The starting design is a 70-residue minibinder of two helices, set against methylated-DNA--[protein]-cysteine S-methyltransferase from Acetobacteraceae. All structures and binding changes here are computational predictions, not measurements.

Target sequence: MTLSLTEEEVPTPLGGLILVTDGEGALRAAEWADGRERLSRLLARQYATESYTLSARRVAAPVRKALASYFEGDTAALRDVKLSTGGTPFQRRVWDALRDIPAGETLSYGALGLRIGLAGHARAIGHANAANPINIVVPCHRLVGSAGHLTGYAGGIERKRWLLAHEGAAIRR

Starting binder: SESQEFIIALWREHAALRSRALDYEAMARESARRYGPRDPETRRNRAIARRLRAPREVVRKEIHRLEDEQ

Predicted starting complex, target first:
Amino acid sequence: MTLSLTEEEVPTPLGGLILVTDGEGALRAAEWADGRERLSRLLARQYATESYTLSARRVAAPVRKALASYFEGDTAALRDVKLSTGGTPFQRRVWDALRDIPAGETLSYGALGLRIGLAGHARAIGHANAANPINIVVPCHRLVGSAGHLTGYAGGIERKRWLLAHEGAAIRR
Amino acid sequence: SESQEFIIALWREHAALRSRALDYEAMARESARRYGPRDPETRRNRAIARRLRAPREVVRKEIHRLEDEQ
């Protein structure tokens, strides 16, 4: 499979966000500008068996508009953004389940596991969560430790705290 | 770029205004629960939250104008 990918850095209240879309307009990655090395690794790993090109151009308007609406306060605006991910079947199960967590809510890793029939797999779910290629739209920031304690986030704990507060979620520390 | 940094600053300003409006709405809900919806504190906090809508809209429109120019 050959992919024609477009990348653009867009401004947000949390800094620049690099968006990667394909020729069908599907979002393939969203990574903070200070995390470009991580973006390169994710693309290399998830598309290792595919040829792709990456051009610096404006990404598809629906994705840009949805993100703008999200940061303007319509925190449900990202729910229907068209996306496509690589990754393992296990990773995709976790990422799909994350998208069902509404803005303003959080789940523990164990609770997500119970929801998708993977009880006792909290550590593996955490690893899949950390490998999320599409920040914000796949809401890995909504997965928290037990009792609501914030755990790690690839974009930094302050960005995670900000996103949860923006969404109206109750958070501890 | 300087243009990107300026738009980021506008996004931060928009977010700050929204956060302030939400804070005043929360204070109004609390005082309405304690003292009633017609209490002067409840009415004042709601009015402040409403007044923040215009500057939020000004900033939002400026963000979109600048992004459309790019």

The binder's first helix lies along a target strand and loop running from E9 to G15. Binder Q4, I7 and I8 gather around target P11, W11 sits between this stretch and the target helix bearing A68, F71 and E72, and R18 reaches target H166. On the second helix, binder R60 and H64 meet target E72, and E67 meets target R58.

## Round 1: I8V+R12M+E67W

Binder I8 rests on target P11 and G15, R12 lies against target P13 and hydrogen-bonds to its backbone, and E67 makes a backbone hydrogen bond to target R58. In terms of predicted binding, I8V+R12M+E67W is a large step backward from the running best, here the starting design.

V8 loses G15, and M12 only grazes P13, with no hydrogen bond. W67 keeps the R58 bond and spreads over target V10, P11, R64 and A68. The looser hold on the loop may outweigh this added surface, though no single substitution can be blamed.

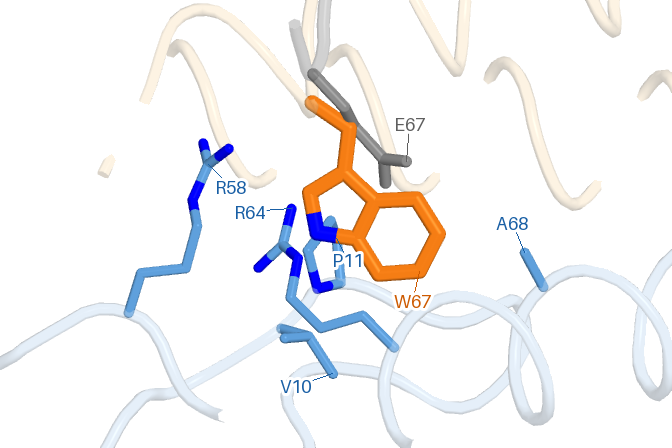
E67W near target V10, P11, R58, R64 and A68, with the old side chain gray, the new one orange and target residues blue. Here and below, any dashes link polar atoms that lie close in one sampled model; a bond that most other predictions lack is treated as absent in the text.

## Round 2: I8N

Binder I8, on the first helix, covers target P11 and G15. The model says I8N greatly weakens the interface with the target.

No reliable bound arrangement emerges. Proline and glycine offer a largely nonpolar surface, which probably suits isoleucine better than a small polar amide.

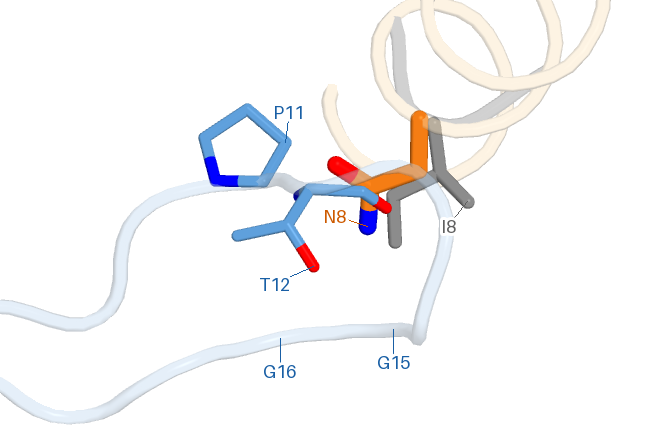
I8N laid onto the earlier design's pose, with target P11, T12, G15 and G16.

## Round 3: I8M+H14M+E67P

Binder I8 touches target P11 and G15, H14 leans on target E72, and E67 bonds through the backbone to target R58. Against the running best, the I8M+H14M+E67P variant is predicted to bind much more weakly.

Its placement is too uncertain to read contacts from. Proline may distort the end of the second helix, and the flexible methionines may fit less well than the residues they replace.

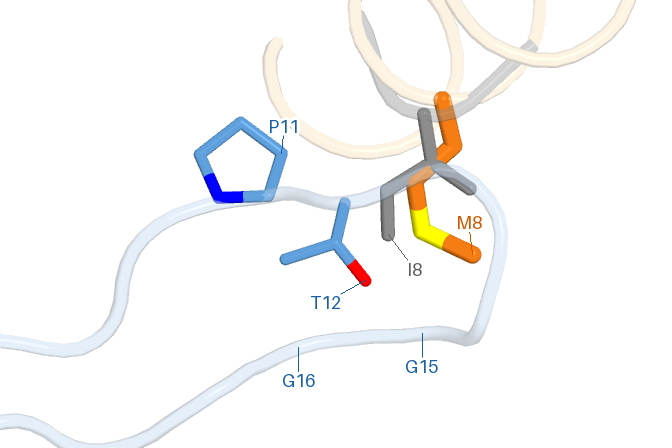
I8M with target P11, T12, G15 and G16.

## Round 4: Q4G+A15L+R18F

Binder Q4 touches target P11 and hydrogen-bonds to the E9 backbone, while A15 contacts target W162. Binder R18 lies against target G73 and hydrogen-bonds to both the side chain and backbone of H166. The Q4G+A15L+R18F variant's predicted engagement with the target fades sharply.

The model cannot place this binder with confidence. Glycine tends to destabilize helices, leucine may crowd W162, and phenylalanine cannot make arginine's hydrogen bonds, so any of them could contribute.

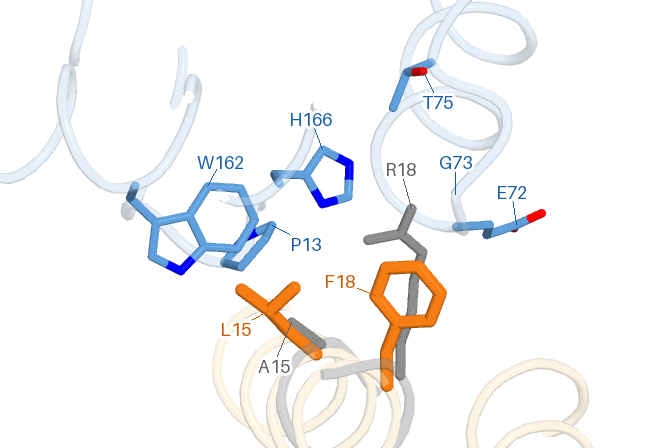
R18F and A15L laid onto the earlier design's pose, with target P13, E72, G73, W162 and H166.

## Round 5: R18S

Binder R18 stretches past target G73 to hydrogen-bond with H166. For predicted binding, R18S is a major step backward from the running best.

Again there is no dependable pose. Serine is polar but probably far too short to reach H166, and this lone substitution marks R18 as a likely anchor.

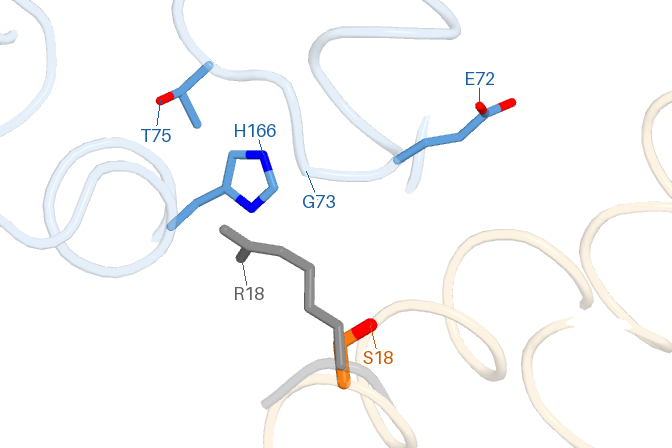
R18S with target E72, G73, T75 and H166.

## Round 6: Q70R

Binder Q70, in the tail after the second helix, only brushes target R58. The model says Q70R strengthens the interface with the target.

R70 forms a salt bridge with target E8, although it also comes near the positive R58. Binder E67 gains a salt bridge with R58 and a contact with target P11. The new charge pairs plausibly outweigh the repulsion. Q70R is carried forward into the running best.

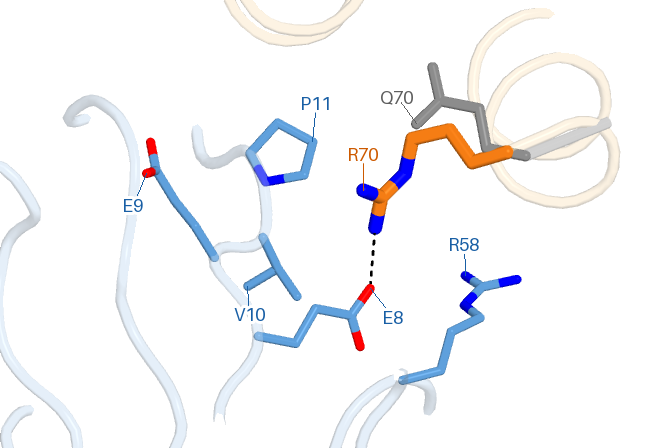
Q70R with target E8, E9, V10, P11 and R58.

## Round 7: Q4L+E41R+E67S

In the running best, binder Q4 touches target P11 and hydrogen-bonds to the side chain and backbone of E9. Binder E41 has no lasting target contact, and E67 touches P11 and holds target R58 by a salt bridge and a backbone hydrogen bond. Set beside the running best, the Q4L+E41R+E67S variant is expected to bind tighter.

L4 trades the hydrogen bonds for close contact along target E9, V10 and P11. S67 keeps only the backbone bond, R41 stays off the interface, and binder R70 no longer sits close to R58. Better nonpolar cover of the strand and less repulsion could both help, but neither is isolated. All three substitutions join the running best.

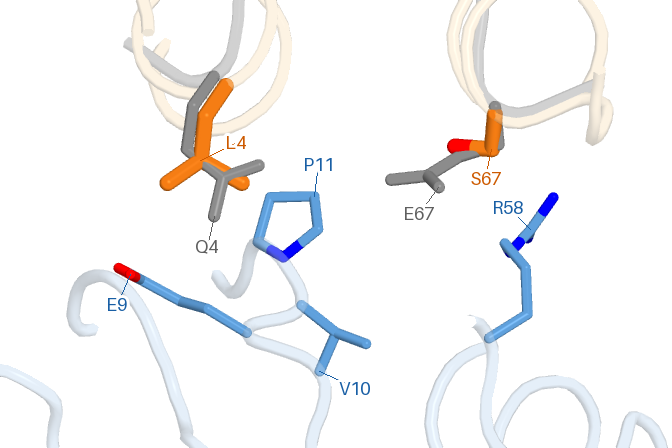
Q4L and E67S with target E9, V10, P11 and R58.

## Round 8: D39N

Binder D39 sits in the loop between the helices, with no consistent target contact. The D39N variant's predicted engagement with the target remains steady.

N39 is equally uninvolved, so the lost charge probably matters little there. The running best keeps D39.

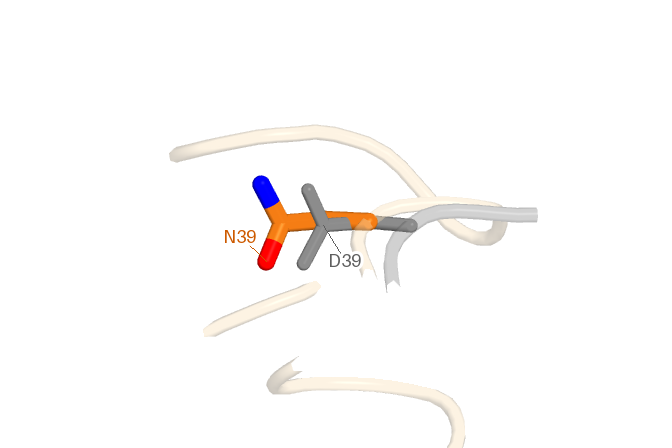
D39N, with no target residue near enough to draw.

## Round 9: I7L

Binder I7 rests against target P11. In terms of modelled binding, I7L is neither a gain nor a loss relative to the running best.

L7 holds the same contact. Binder A15 picks up contacts with target P13 and W162, while W11 loses its hydrogen bond to the P11 backbone. Either aliphatic shape seems adequate beside the proline ring, and I7 stays.

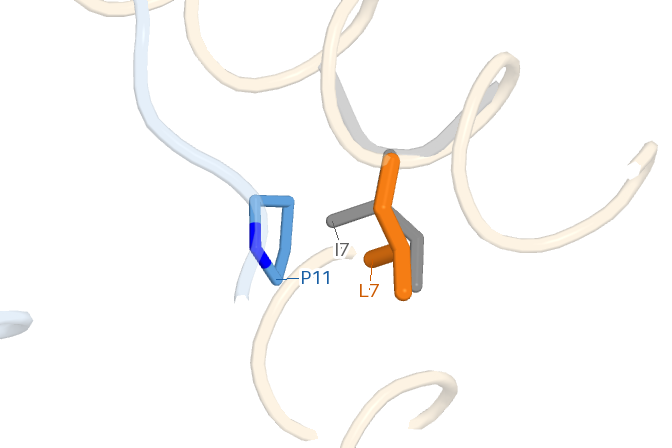
I7L with target P11.

## Round 10: W11N

Binder W11 contacts target P11, T12, P13, A68, F71 and E72, and hydrogen-bonds to the P11 backbone. The model says W11N severely weakens the interface.

The variant finds no convincing position on the target. Asparagine can donate a hydrogen bond, but it likely cannot fill the space between loop and helix that the broad indole ring occupies.

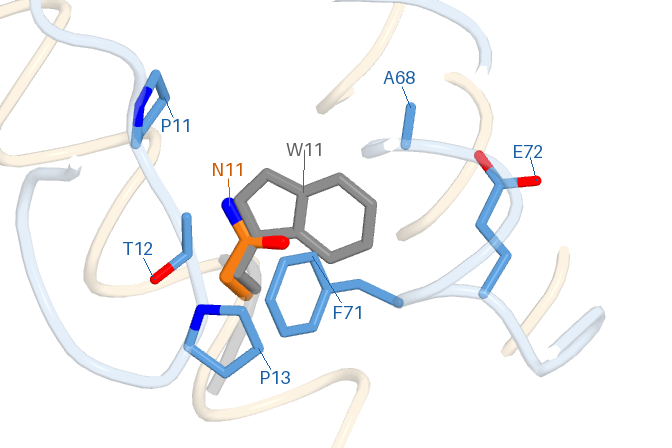
W11N laid onto the earlier design's pose, with target P11, T12, P13, A68, F71 and E72.

## Round 11: Y24H

Binder Y24 lies farther along the first helix and has no regular contact with the target. The Y24H variant and the running best are predicted to bind about the same.

H24 also stays clear of the target, which probably explains the indifference. Y24 is retained.

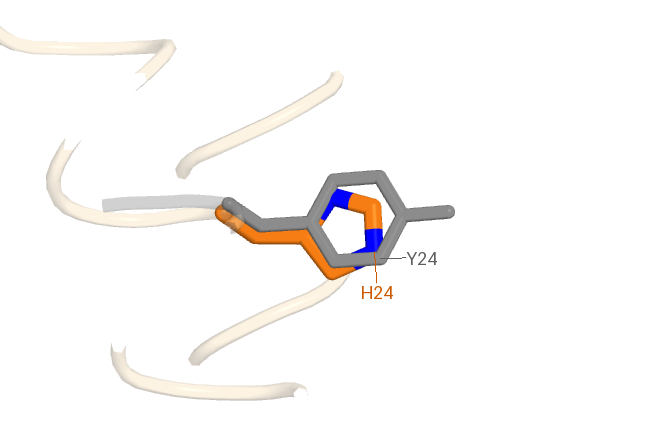
Y24H, with no target residue in range.

## Round 12: E69Q

Binder E69, in the tail, makes no stable contact with the target. The E69Q variant's computed engagement with the target holds about level.

Q69 finds no partner either, suggesting that the negative charge contributes little. The running best is unchanged.

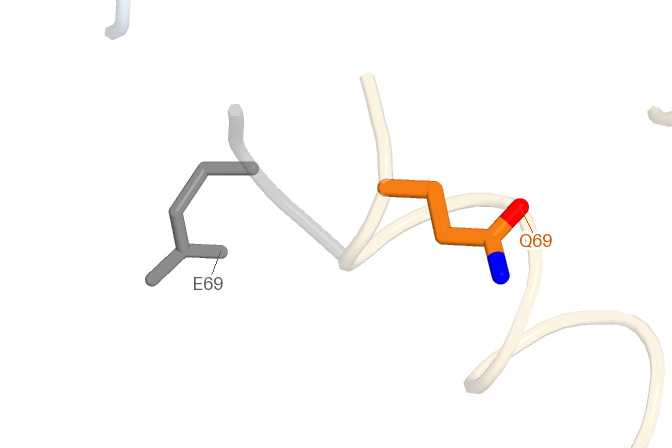
E69Q, with the old binder laid onto the new pose and no target residue close enough to show.

## Round 13: L4M

Binder L4 lies along target E9, V10 and P11. For expected binding, L4M is on a par with the running best.

M4 covers the same residues, and binder R18 regains a hydrogen bond to the target H166 backbone. The strand appears to accept either medium-sized nonpolar side chain. L4 stays.

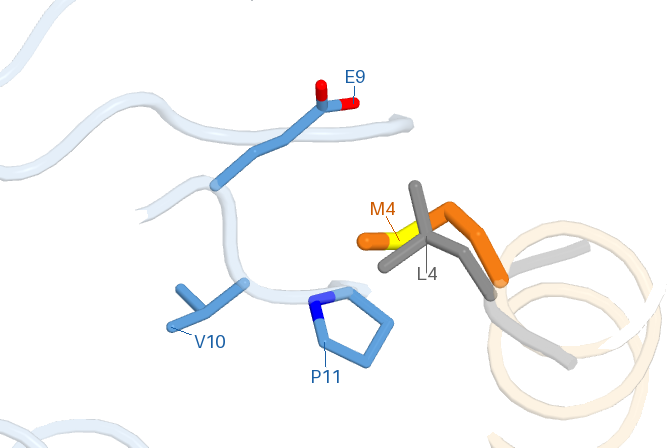
L4M with target E9, V10 and P11.

## Round 14: E69R

Binder E69 has no persistent partner on the target. The model says E69R leaves the interface essentially intact.

R69 makes no lasting contact either. With negative, neutral and positive residues faring alike, charge here seems unimportant, and E69 remains.

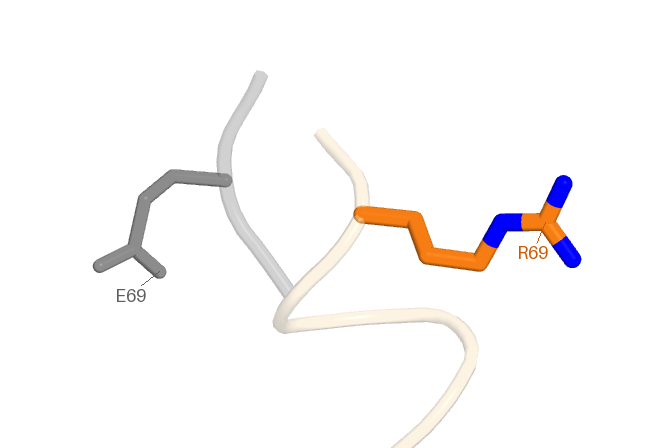
E69R, with the old binder laid onto the new pose and no target residue within drawing range.

## Round 15: L4Q+R18K+E69W

Binder L4 covers target E9, V10 and P11, R18 touches target G73 and hydrogen-bonds to H166, and E69 is off the interface. Compared with the running best, the L4Q+R18K+E69W variant is predicted to bind far more weakly.

Q4 restores the hydrogen bond to the E9 backbone and keeps P11, but gives up V10. K18 only skims G73 and H166, with no hydrogen bond. W69 reaches target A68, and binder D68 gains a salt bridge with target R58. Lysine's shorter reach is a plausible cause, in line with R18S, though the other substitutions may share responsibility.

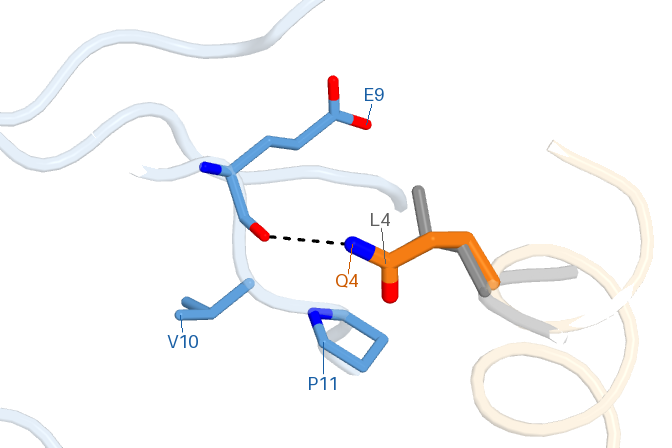
L4Q with target E9, V10 and P11.

## What the target wants

The best design overall comes from round 7 and carries Q4L+E41R+E67S+Q70R. It has a confidently modelled interface and is predicted to bind far better than the start.

Final binder: SESLEFIIALWREHAALRSRALDYEAMARESARRYGPRDPRTRRNRAIARRLRAPREVVRKEIHRLSDER

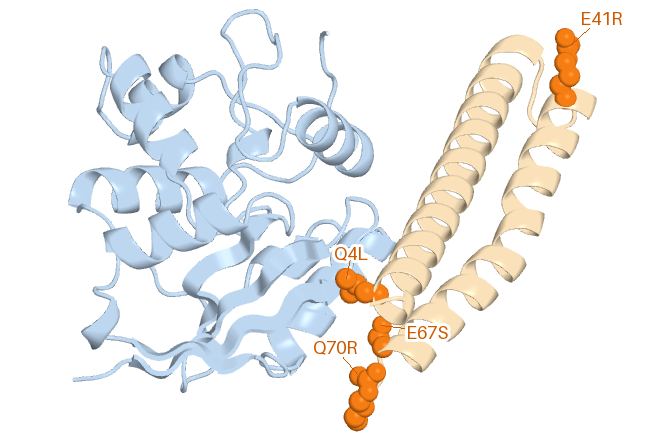
The whole final complex, with the target pale blue, the binder pale orange and side chains that differ from the start as orange spheres.

The predictions favor a first helix that wraps target P11 in nonpolar side chains: leucine or methionine at binder position 4, isoleucine or leucine at 7, and isoleucine at 8. They also favor tryptophan at 11 to span the target's loop and helix, and arginine at 18 to reach H166. Binder R12 holds target P13, and H14, R60 and H64 surround target E72, but none of these is tested alone.

Arginine at 70 improves predicted binding, although its salt bridge to target E8 is not an established contact in the final design. Serine at 67 suffices for the backbone bond to target R58. Positions 24, 39 and 69 tolerate the single substitutions tried.

The predictions argue most clearly against small polar residues at 8, 11 and 18. Extra tryptophan contacts near the binder's tail do not rescue variants that also loosen the first helix's hold.